The target is a BTB/POZ protein from Glomeromycetes: MTTQLNLDRENEVMFAREETIILNVGGVKYETYPSTLTAFPDTLLGTMFQERNREMLHPKNGNEYFIDRNGYAFRYILEFYRNGKILWSDRADKNLVAVTREELDQEIDYFQIPVKDIAVTSV

The starting binder was this nanobody, numbered sequentially along its chain: QVQLVESGGGLVQAGDSLRLSCAASGRTSGVVAIAWFRQAPGKEREFVAAIIRLTGYPYYADSVRGRFTISKDNAKNTVNLRMNSLKSEDTAIYYCAAMLLENLSSDFGPENFDYWGQGTQVTVSS

Predicted complex (target, then binder):
Amino acid sequence: MTTQLNLDRENEVMFAREETIILNVGGVKYETYPSTLTAFPDTLLGTMFQERNREMLHPKNGNEYFIDRNGYAFRYILEFYRNGKILWSDRADKNLVAVTREELDQEIDYFQIPVKDIAVTSV
Amino acid sequence: QVQLVESGGGLVQAGDSLRLSCAASGRTSGVVAIAWFRQAPGKEREFVAAIIRLTGYPYYADSVRGRFTISKDNAKNTVNLRMNSLKSEDTAIYYCAAMLLENLSSDFGPENFDYWGQGTQVTVSS
């Protein structure tokens, strides 16, 4: 018992890394790292997740942040943080819920994503 | 480029309630917080309440906590301040203010707000 608990603690310490967060965007949940967001510090999420602003974030259960926005469009916003570009495609590519370019542009504007990094895959 | 218009001010008696509204227009996408400040004659503007647009989380000055409620109405693009149990000390010009992302701060000092409305008078008689 004690030996197993010590091994679990040591394994946790050896493999300790930044913990993930959950962005609950309009009921659609996305899991990512805070550092994914802060890598682009001049964006809304990149600024809000800075350590100096942490007190303004009021998560549920310690790690879930509700954002009352279009959750289906958010998949493109999160890919910007992951890849440095938005790769938008129209509905023809999809088992996914369709997102119009207008809907995406509203979220790009809301999250203050640099517009020059948008690429269109359906063209 | 952000325009803020307050409404709902007036003369009321102590103990009454009043609802202020702040309508935002123009290039509001960069706005990350809306706050209410107030200024009594001969005093500096003081923070009353704020709401963070991303989280919807409200903040209150100690002098109004439990009596005032700030809320947003996304459909109308307005931020409202419901003021209950008004006191003569609440008499002031109430201003709506908008904070842009580059000035984001949790201390809500007036210097961190980029746009201001014209103000609406609230007078509480005893």

All structures and outcomes here are computational predictions, untested by experiment.

The first variant was G30R/L54A/S106L. Binder Gly30 in CDR1 had grazed target Gln112, Leu54 in CDR2 had nestled against target Leu45, Met48 and Ile67, and Ser106 in CDR3 had hydrogen-bonded to target Glu55 and touched Met56. Predicted affinity was far lower than for the starting design. No reliable complex emerged, so the cause was uncertain, but alanine probably left much of a hydrophobic patch uncovered.

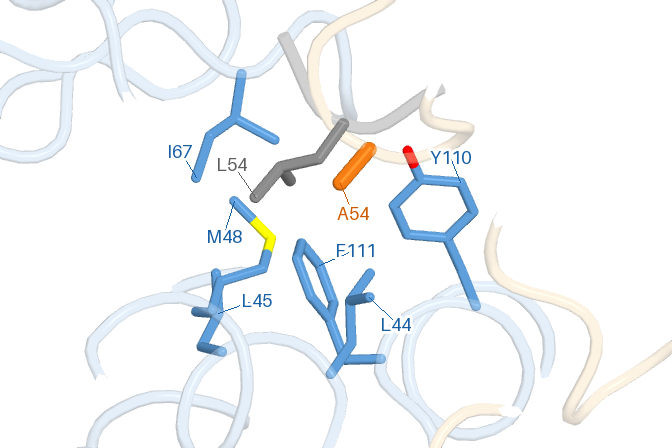
Binder mutation L54A, with the old side chain gray, the new one orange, and target residues including Leu45, Met48 and Ile67 blue. Throughout, dashed lines are the polar contacts of just the one model drawn; the description keeps to bonds found in a majority of the models.

L101Y/S105W altered CDR3, where Leu101 had rested against target Thr43, Leu44, Thr47 and Gln112, and Ser105 had brushed target Met56. The calculation strongly disfavored the pair. The binder could not be placed with confidence, perhaps because one or both aromatic rings crowded the interface.

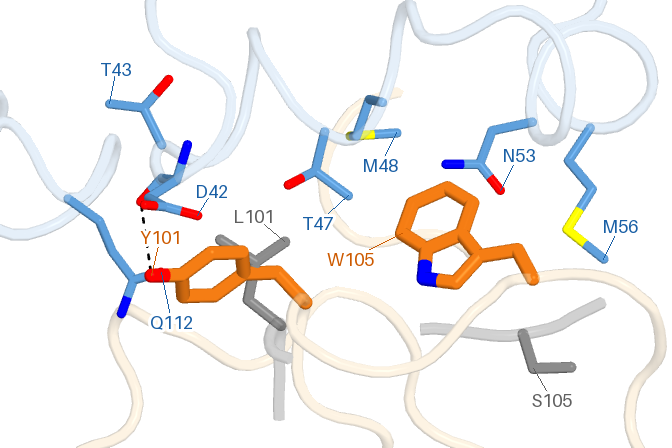
L101Y/S105W, shown with target residues including Thr43, Thr47, Met56 and Gln112.

R53D/Y57R/L101Y combined the same replacement of Leu101 with mutations in CDR2, where Arg53 had scarcely reached target Tyr110 and Tyr57 had leaned on target His58. The result was a predicted loss. Binder Asp53 hydrogen-bonded to target Tyr110, Arg57 stayed against target His58, and Tyr101 added a hydrogen bond to the backbone of target Asp42. However, binder Tyr59 and Ser106 lost their bonds to target His58 and Glu55, suggesting that the new contacts came at the expense of the fit elsewhere.

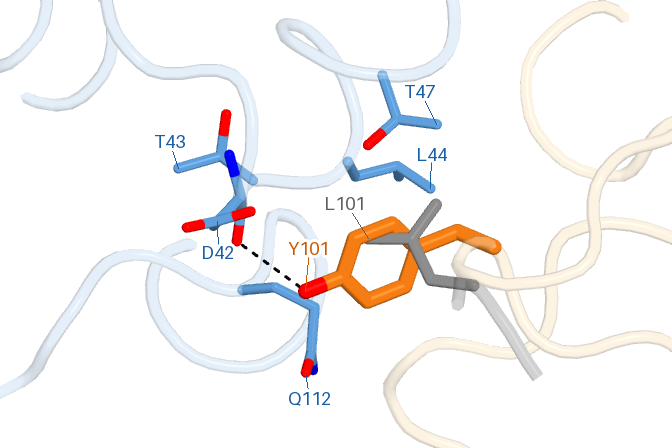
L101Y beside target Asp42, Thr43, Leu44, Thr47 and Gln112.

S29G/Y59D replaced hydrogen-bonding side chains: Ser29 in CDR1 had paired with target Asp109, and Tyr59 in CDR2 with target His58. It was computed to be unfavorable. Binder Gly29 made a backbone hydrogen bond to target Gln112, while Asp59 found no steady partner. Glycine has no hydroxyl and aspartate lacks tyrosine's reach, so either lost bond could have contributed.

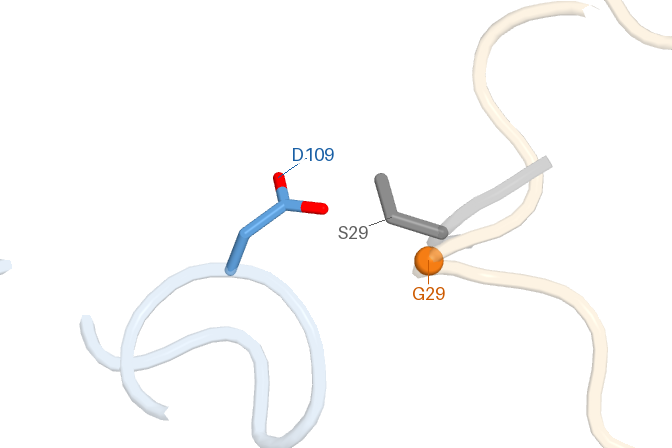
S29G next to target Asp109.

R53D/L54P changed neighbors in CDR2, with Arg53 at the edge of target Tyr110 and Leu54 on the target's Leu45, Met48 and Ile67 patch. Predicted affinity was higher, and this became the working design. Binder Asp53 lay against target Tyr110 and hydrogen-bonded to it, while Pro54 kept the patch and added target Leu57. Binder Thr55 reached target Tyr65, although Ser106 let go of target Glu55. Proline's nonpolar ring may have covered the patch while stiffening the loop, but neither mutation was tested alone.

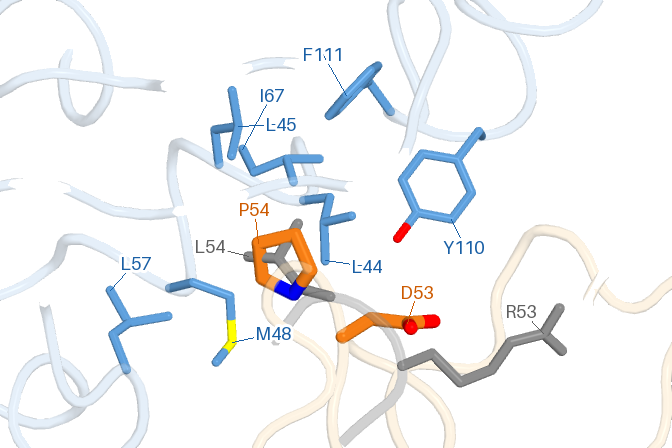
R53D/L54P among target residues including Leu45, Met48, Leu57, Ile67 and Tyr110.

T55G/L101G removed the side chains of binder Thr55, which had touched target Tyr65, and Leu101, which had covered target Leu44, Thr47 and Gln112. A large predicted loss followed. No dependable binding arrangement was found, plausibly because glycine both gave up buried surface and loosened the loops.

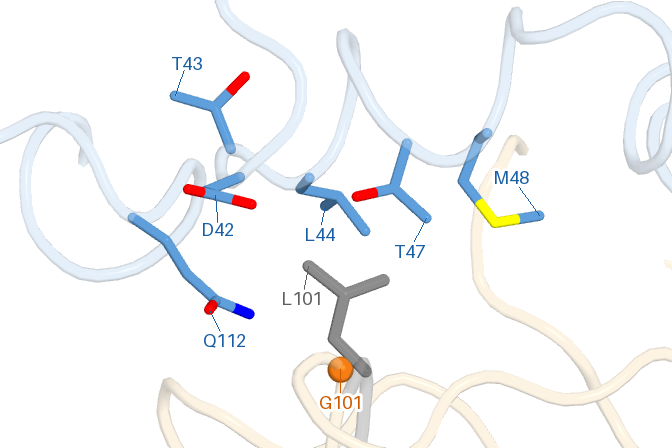
L101G overlaid on the working design's pose, near target Leu44, Thr47 and Gln112.

In G56L/S106P/D107R, only binder Ser106 had a steady partner beforehand, target Met56; Gly56 in CDR2 and Asp107 in CDR3 had none. Predicted affinity was essentially unchanged, and the working design was kept. Binder Pro106 touched target Glu55 as well as Met56, while Leu56 and Arg107 of the binder made no lasting contact, which may explain why such different side chains were tolerated.

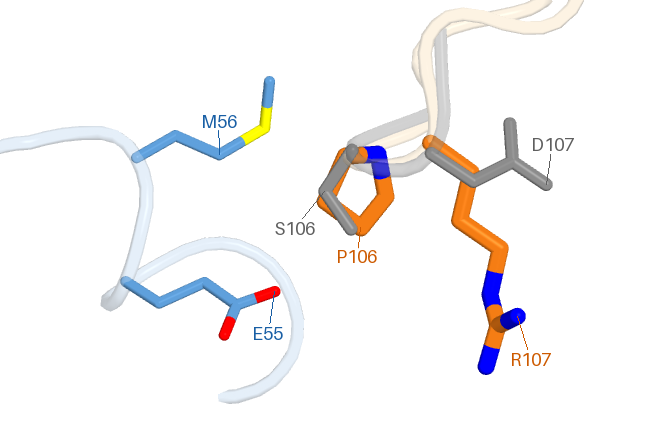
S106P/D107R with target Glu55 and Met56.

D53I/P54A/G56L returned to CDR2, where Asp53 had bonded to target Tyr110, Pro54 had covered the hydrophobic patch, and Gly56 had been free of the target. This was computed to be highly unfavorable. Binder Ile53 and Leu56 made no steady contact, and Ala54 retained only target Met48. Since G56L had appeared in a neutral variant, the lost polar bond and the shrunken nonpolar contact were the likelier causes.

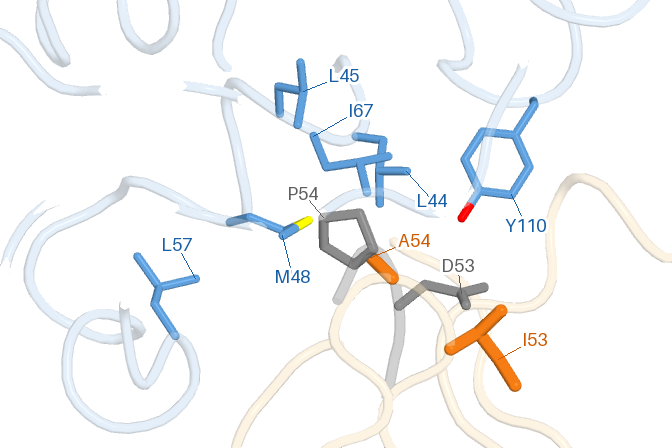
D53I/P54A with target residues including Leu45, Met48, Ile67 and Tyr110.

D53Y/Y59A/L101N involved the hydrogen bonds from binder Asp53 and Tyr59 to target Tyr110 and His58, along with Leu101's seat on target Leu44, Thr47 and Gln112. Predicted affinity fell sharply. With no trustworthy complex to inspect, the effects could not be separated, though alanine cannot make tyrosine's hydrogen bond and polar asparagine is a poor substitute for leucine on a nonpolar surface.

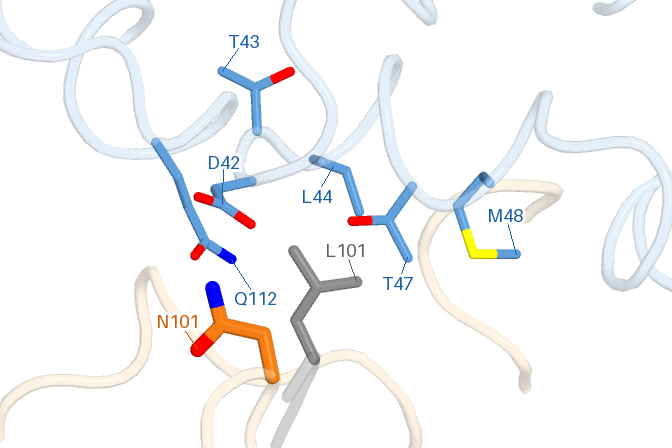
L101N superimposed on the working design's pose, with target Leu44, Thr47 and Gln112 nearby.

Y57H/L101A exchanged the binder ring lying on target His58 and shortened the leucine against target Leu44, Thr47 and Gln112. The calculation disfavored it. Binder His57 kept its contact and added a hydrogen bond to target His58, but Ala101 only skimmed target Thr47, and binder Ser29 lost its bonds to target Asp109 and Gln112. The new bond apparently could not repay those losses.

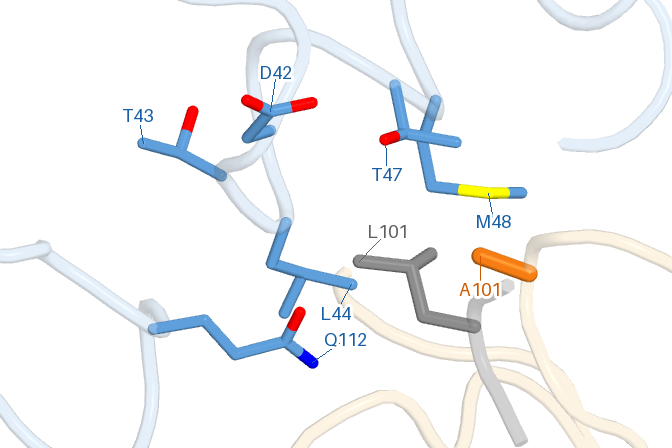
L101A facing target residues including Leu44, Thr47 and Gln112.

Y57R/L101F changed the same binder residues, Tyr57 on target His58 and Leu101 on the surface around target Leu44. The predicted loss was large. Binder Arg57 bonded to the backbone of target His58, and Phe101 spread onto target Asp42 and Thr43. Meanwhile, binder Asp53 and Ser29 lost hydrogen bonds to target Tyr110 and Gln112. The bulkier ring may have displaced neighboring loops, so a wider local footprint need not mean a better fit.

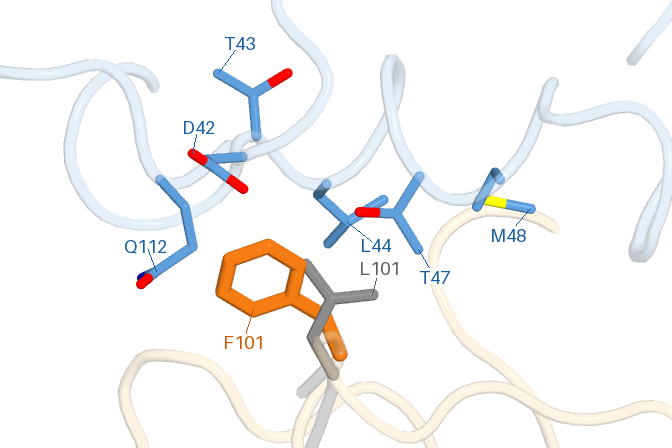
L101F alongside target residues including Asp42, Thr43, Leu44 and Gln112.

P54R/S105R put arginines where binder Pro54 had met target Leu45, Met48, Leu57 and Ile67, and Ser105 had lightly touched target Met56. It was heavily disfavored by the calculation. No convincing placement resulted, and a long, charged side chain on the hydrophobic patch was the most plausible reason.

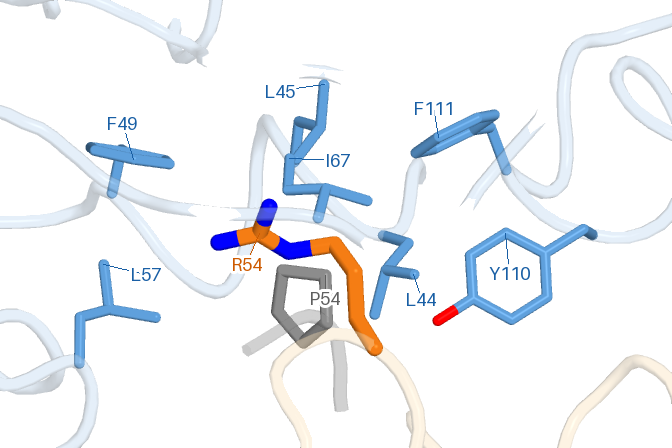
P54R laid onto the working design's pose, amid target residues including Leu45, Leu57 and Ile67.

G30R/L101Y enlarged binder Gly30, which had just reached target Gln112, and Leu101, which had lain against target Leu44, Thr47 and Gln112. Predicted affinity was much lower. Binder Arg30 hydrogen-bonded to target Gln112 and Tyr101 to the backbone of target Asp42, but binder Asp53 came away from target Tyr110. As with phenylalanine, an aromatic ring at position 101 may have disturbed the seating of CDR2.

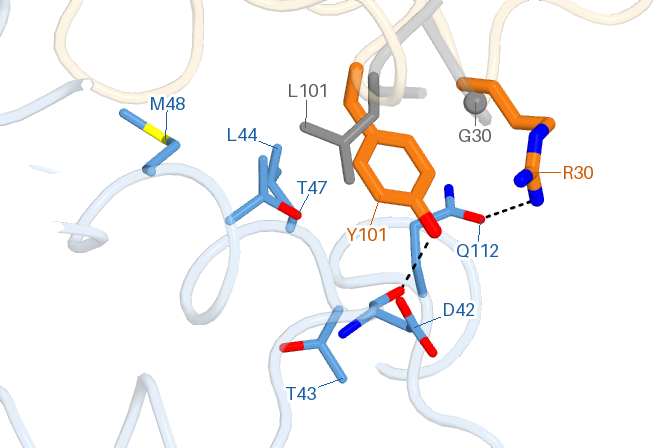
G30R/L101Y with target residues including Asp42, Leu44 and Gln112.

A33I/I52V enlarged Ala33 in CDR1, which had no steady target contact, and trimmed Ile52 in CDR2, which had pressed on target Met48 and Met56. The calculation favored the pair, making it the new working design. Binder Ile33 only grazed target Met56, and Val52 grazed both methionines. Binder Val32 and Thr55 gained contact with target Met48 and Leu57, respectively, while Asp53 lost its hydrogen bond to target Tyr110. These contacts did not clearly explain the gain; the loops may have settled together differently.

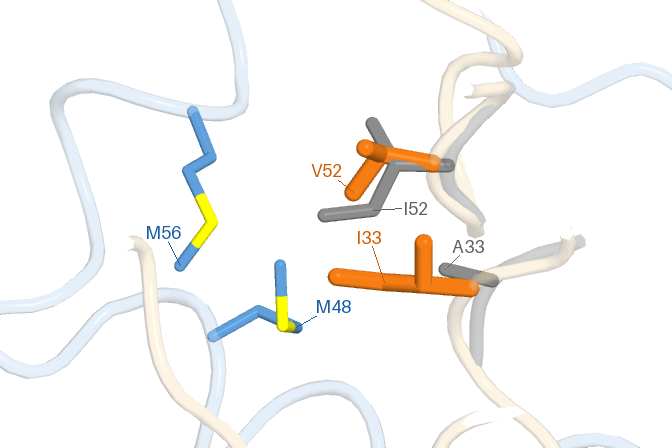
A33I/I52V near target Met48 and Met56.

V31I/T55Q/S106P spanned all three binder loops. Val31 had lacked a steady partner, Thr55 had bonded to the backbone of target Leu57 and touched Tyr65, and Ser106 had rested on target Met56. It brought a predicted gain and was carried forward. Binder Gln55 bonded to the backbone of target His58 while keeping Tyr65, Pro106 added target Glu55, and Ile31 stayed unengaged. Binder Ser29 also gained a hydrogen bond to target Gln112. Glutamine's longer reach was a plausible contributor, since S106P had earlier been part of a neutral variant, but no mutation was isolated.

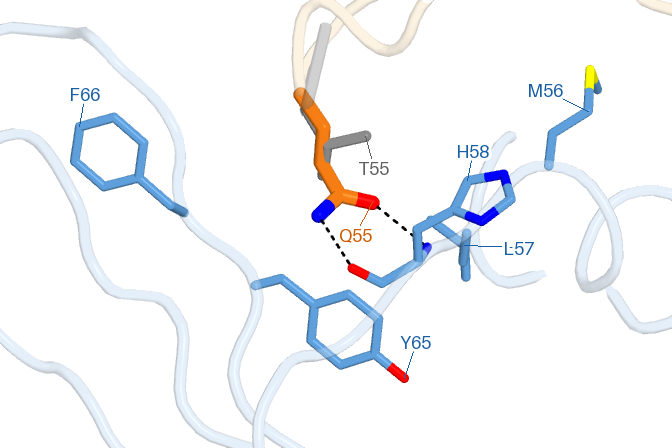
T55Q beside target residues including Leu57, His58 and Tyr65.

Y59G/L104K/P106I replaced binder Tyr59, bonded to target His58; Leu104 in CDR3, lodged among target Thr47, Met48, Asn53 and Met56; and Pro106, on target Glu55 and Met56. It was computed to be very unfavorable. The binder shifted, with Gly59 out of contact and Lys104 only skirting target Thr47, Arg52 and Asn53. Binder Ile106 took over some of the leucine's former partners. Lysine was probably ill suited to a methionine-rich surface near a positively charged arginine, and losing the tyrosine may have added to the cost.

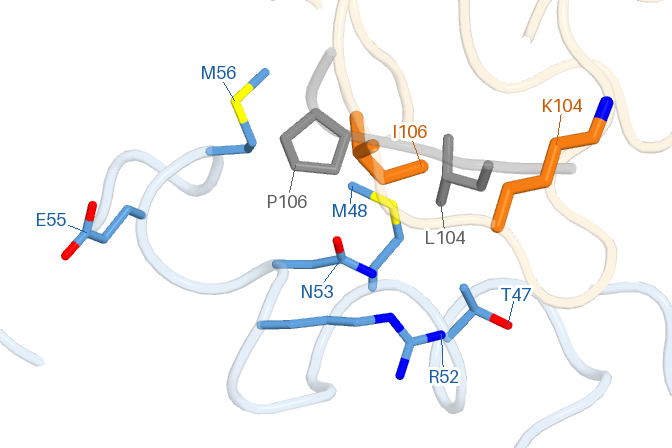
L104K/P106I with target Thr47, Met48, Arg52, Asn53, Glu55 and Met56.

Y57R/L101Q altered binder Tyr57, on target His58, and Leu101, on target Thr43, Leu44, Thr47 and Gln112. The outcome was a steep predicted loss. The complex could not be modelled reliably, consistent with a polar amide being unwelcome in leucine's place, although the arginine may have shared responsibility.

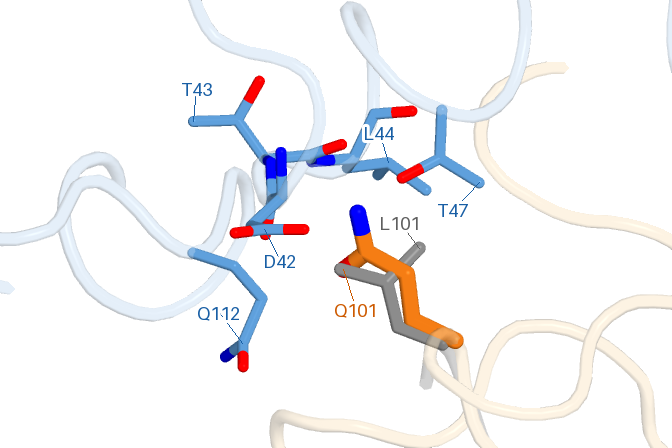
L101Q mapped onto the working design's pose, beside target Asp42, Thr43, Leu44, Thr47 and Gln112.

The best design overall carried V31I/A33I/I52V/R53D/L54P/T55Q/S106P and had a confidently modelled interface, with predicted affinity far higher than at the start: QVQLVESGGGLVQAGDSLRLSCAASGRTSGIVIIAWFRQAPGKEREFVAAIVDPQGYPYYADSVRGRFTISKDNAKNTVNLRMNSLKSEDTAIYYCAAMLLENLSPDFGPENFDYWGQGTQVTVSS

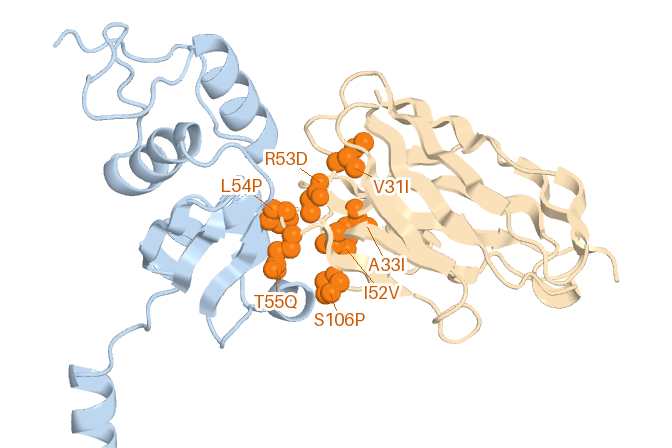
The whole final complex, with the target pale blue, the binder pale orange, and side chains that differ from the start as orange spheres.

Taken together, the predictions favored a binder that covered this target's hydrophobic surface with compact nonpolar side chains. In the final design, binder Pro54 met target Leu44, Met48 and Ile67, Leu101 met target Thr43, Leu44, Thr47 and Gln112, and Leu104, Pro106 and Phe108 gathered around target Met56. Around that core, the favored design offered polar groups with suitable reach: binder Ser29 for target Asp109 and Gln112, and binder Gln55, Tyr57 and Tyr59 for target His58. Binder Asp53 accompanied a gain, although its hydrogen bond did not persist.

Because mutations always came in groups, the preferences at single positions remain inferences. Still, every variant that replaced binder Leu101 was disfavored, whether the substitute was smaller, polar or aromatic. The predictions also argued against alanine at binder position 54, positive charge at 54 or 104, removing Tyr59, and adding hydrogen bonds at the cost of the existing nonpolar fit.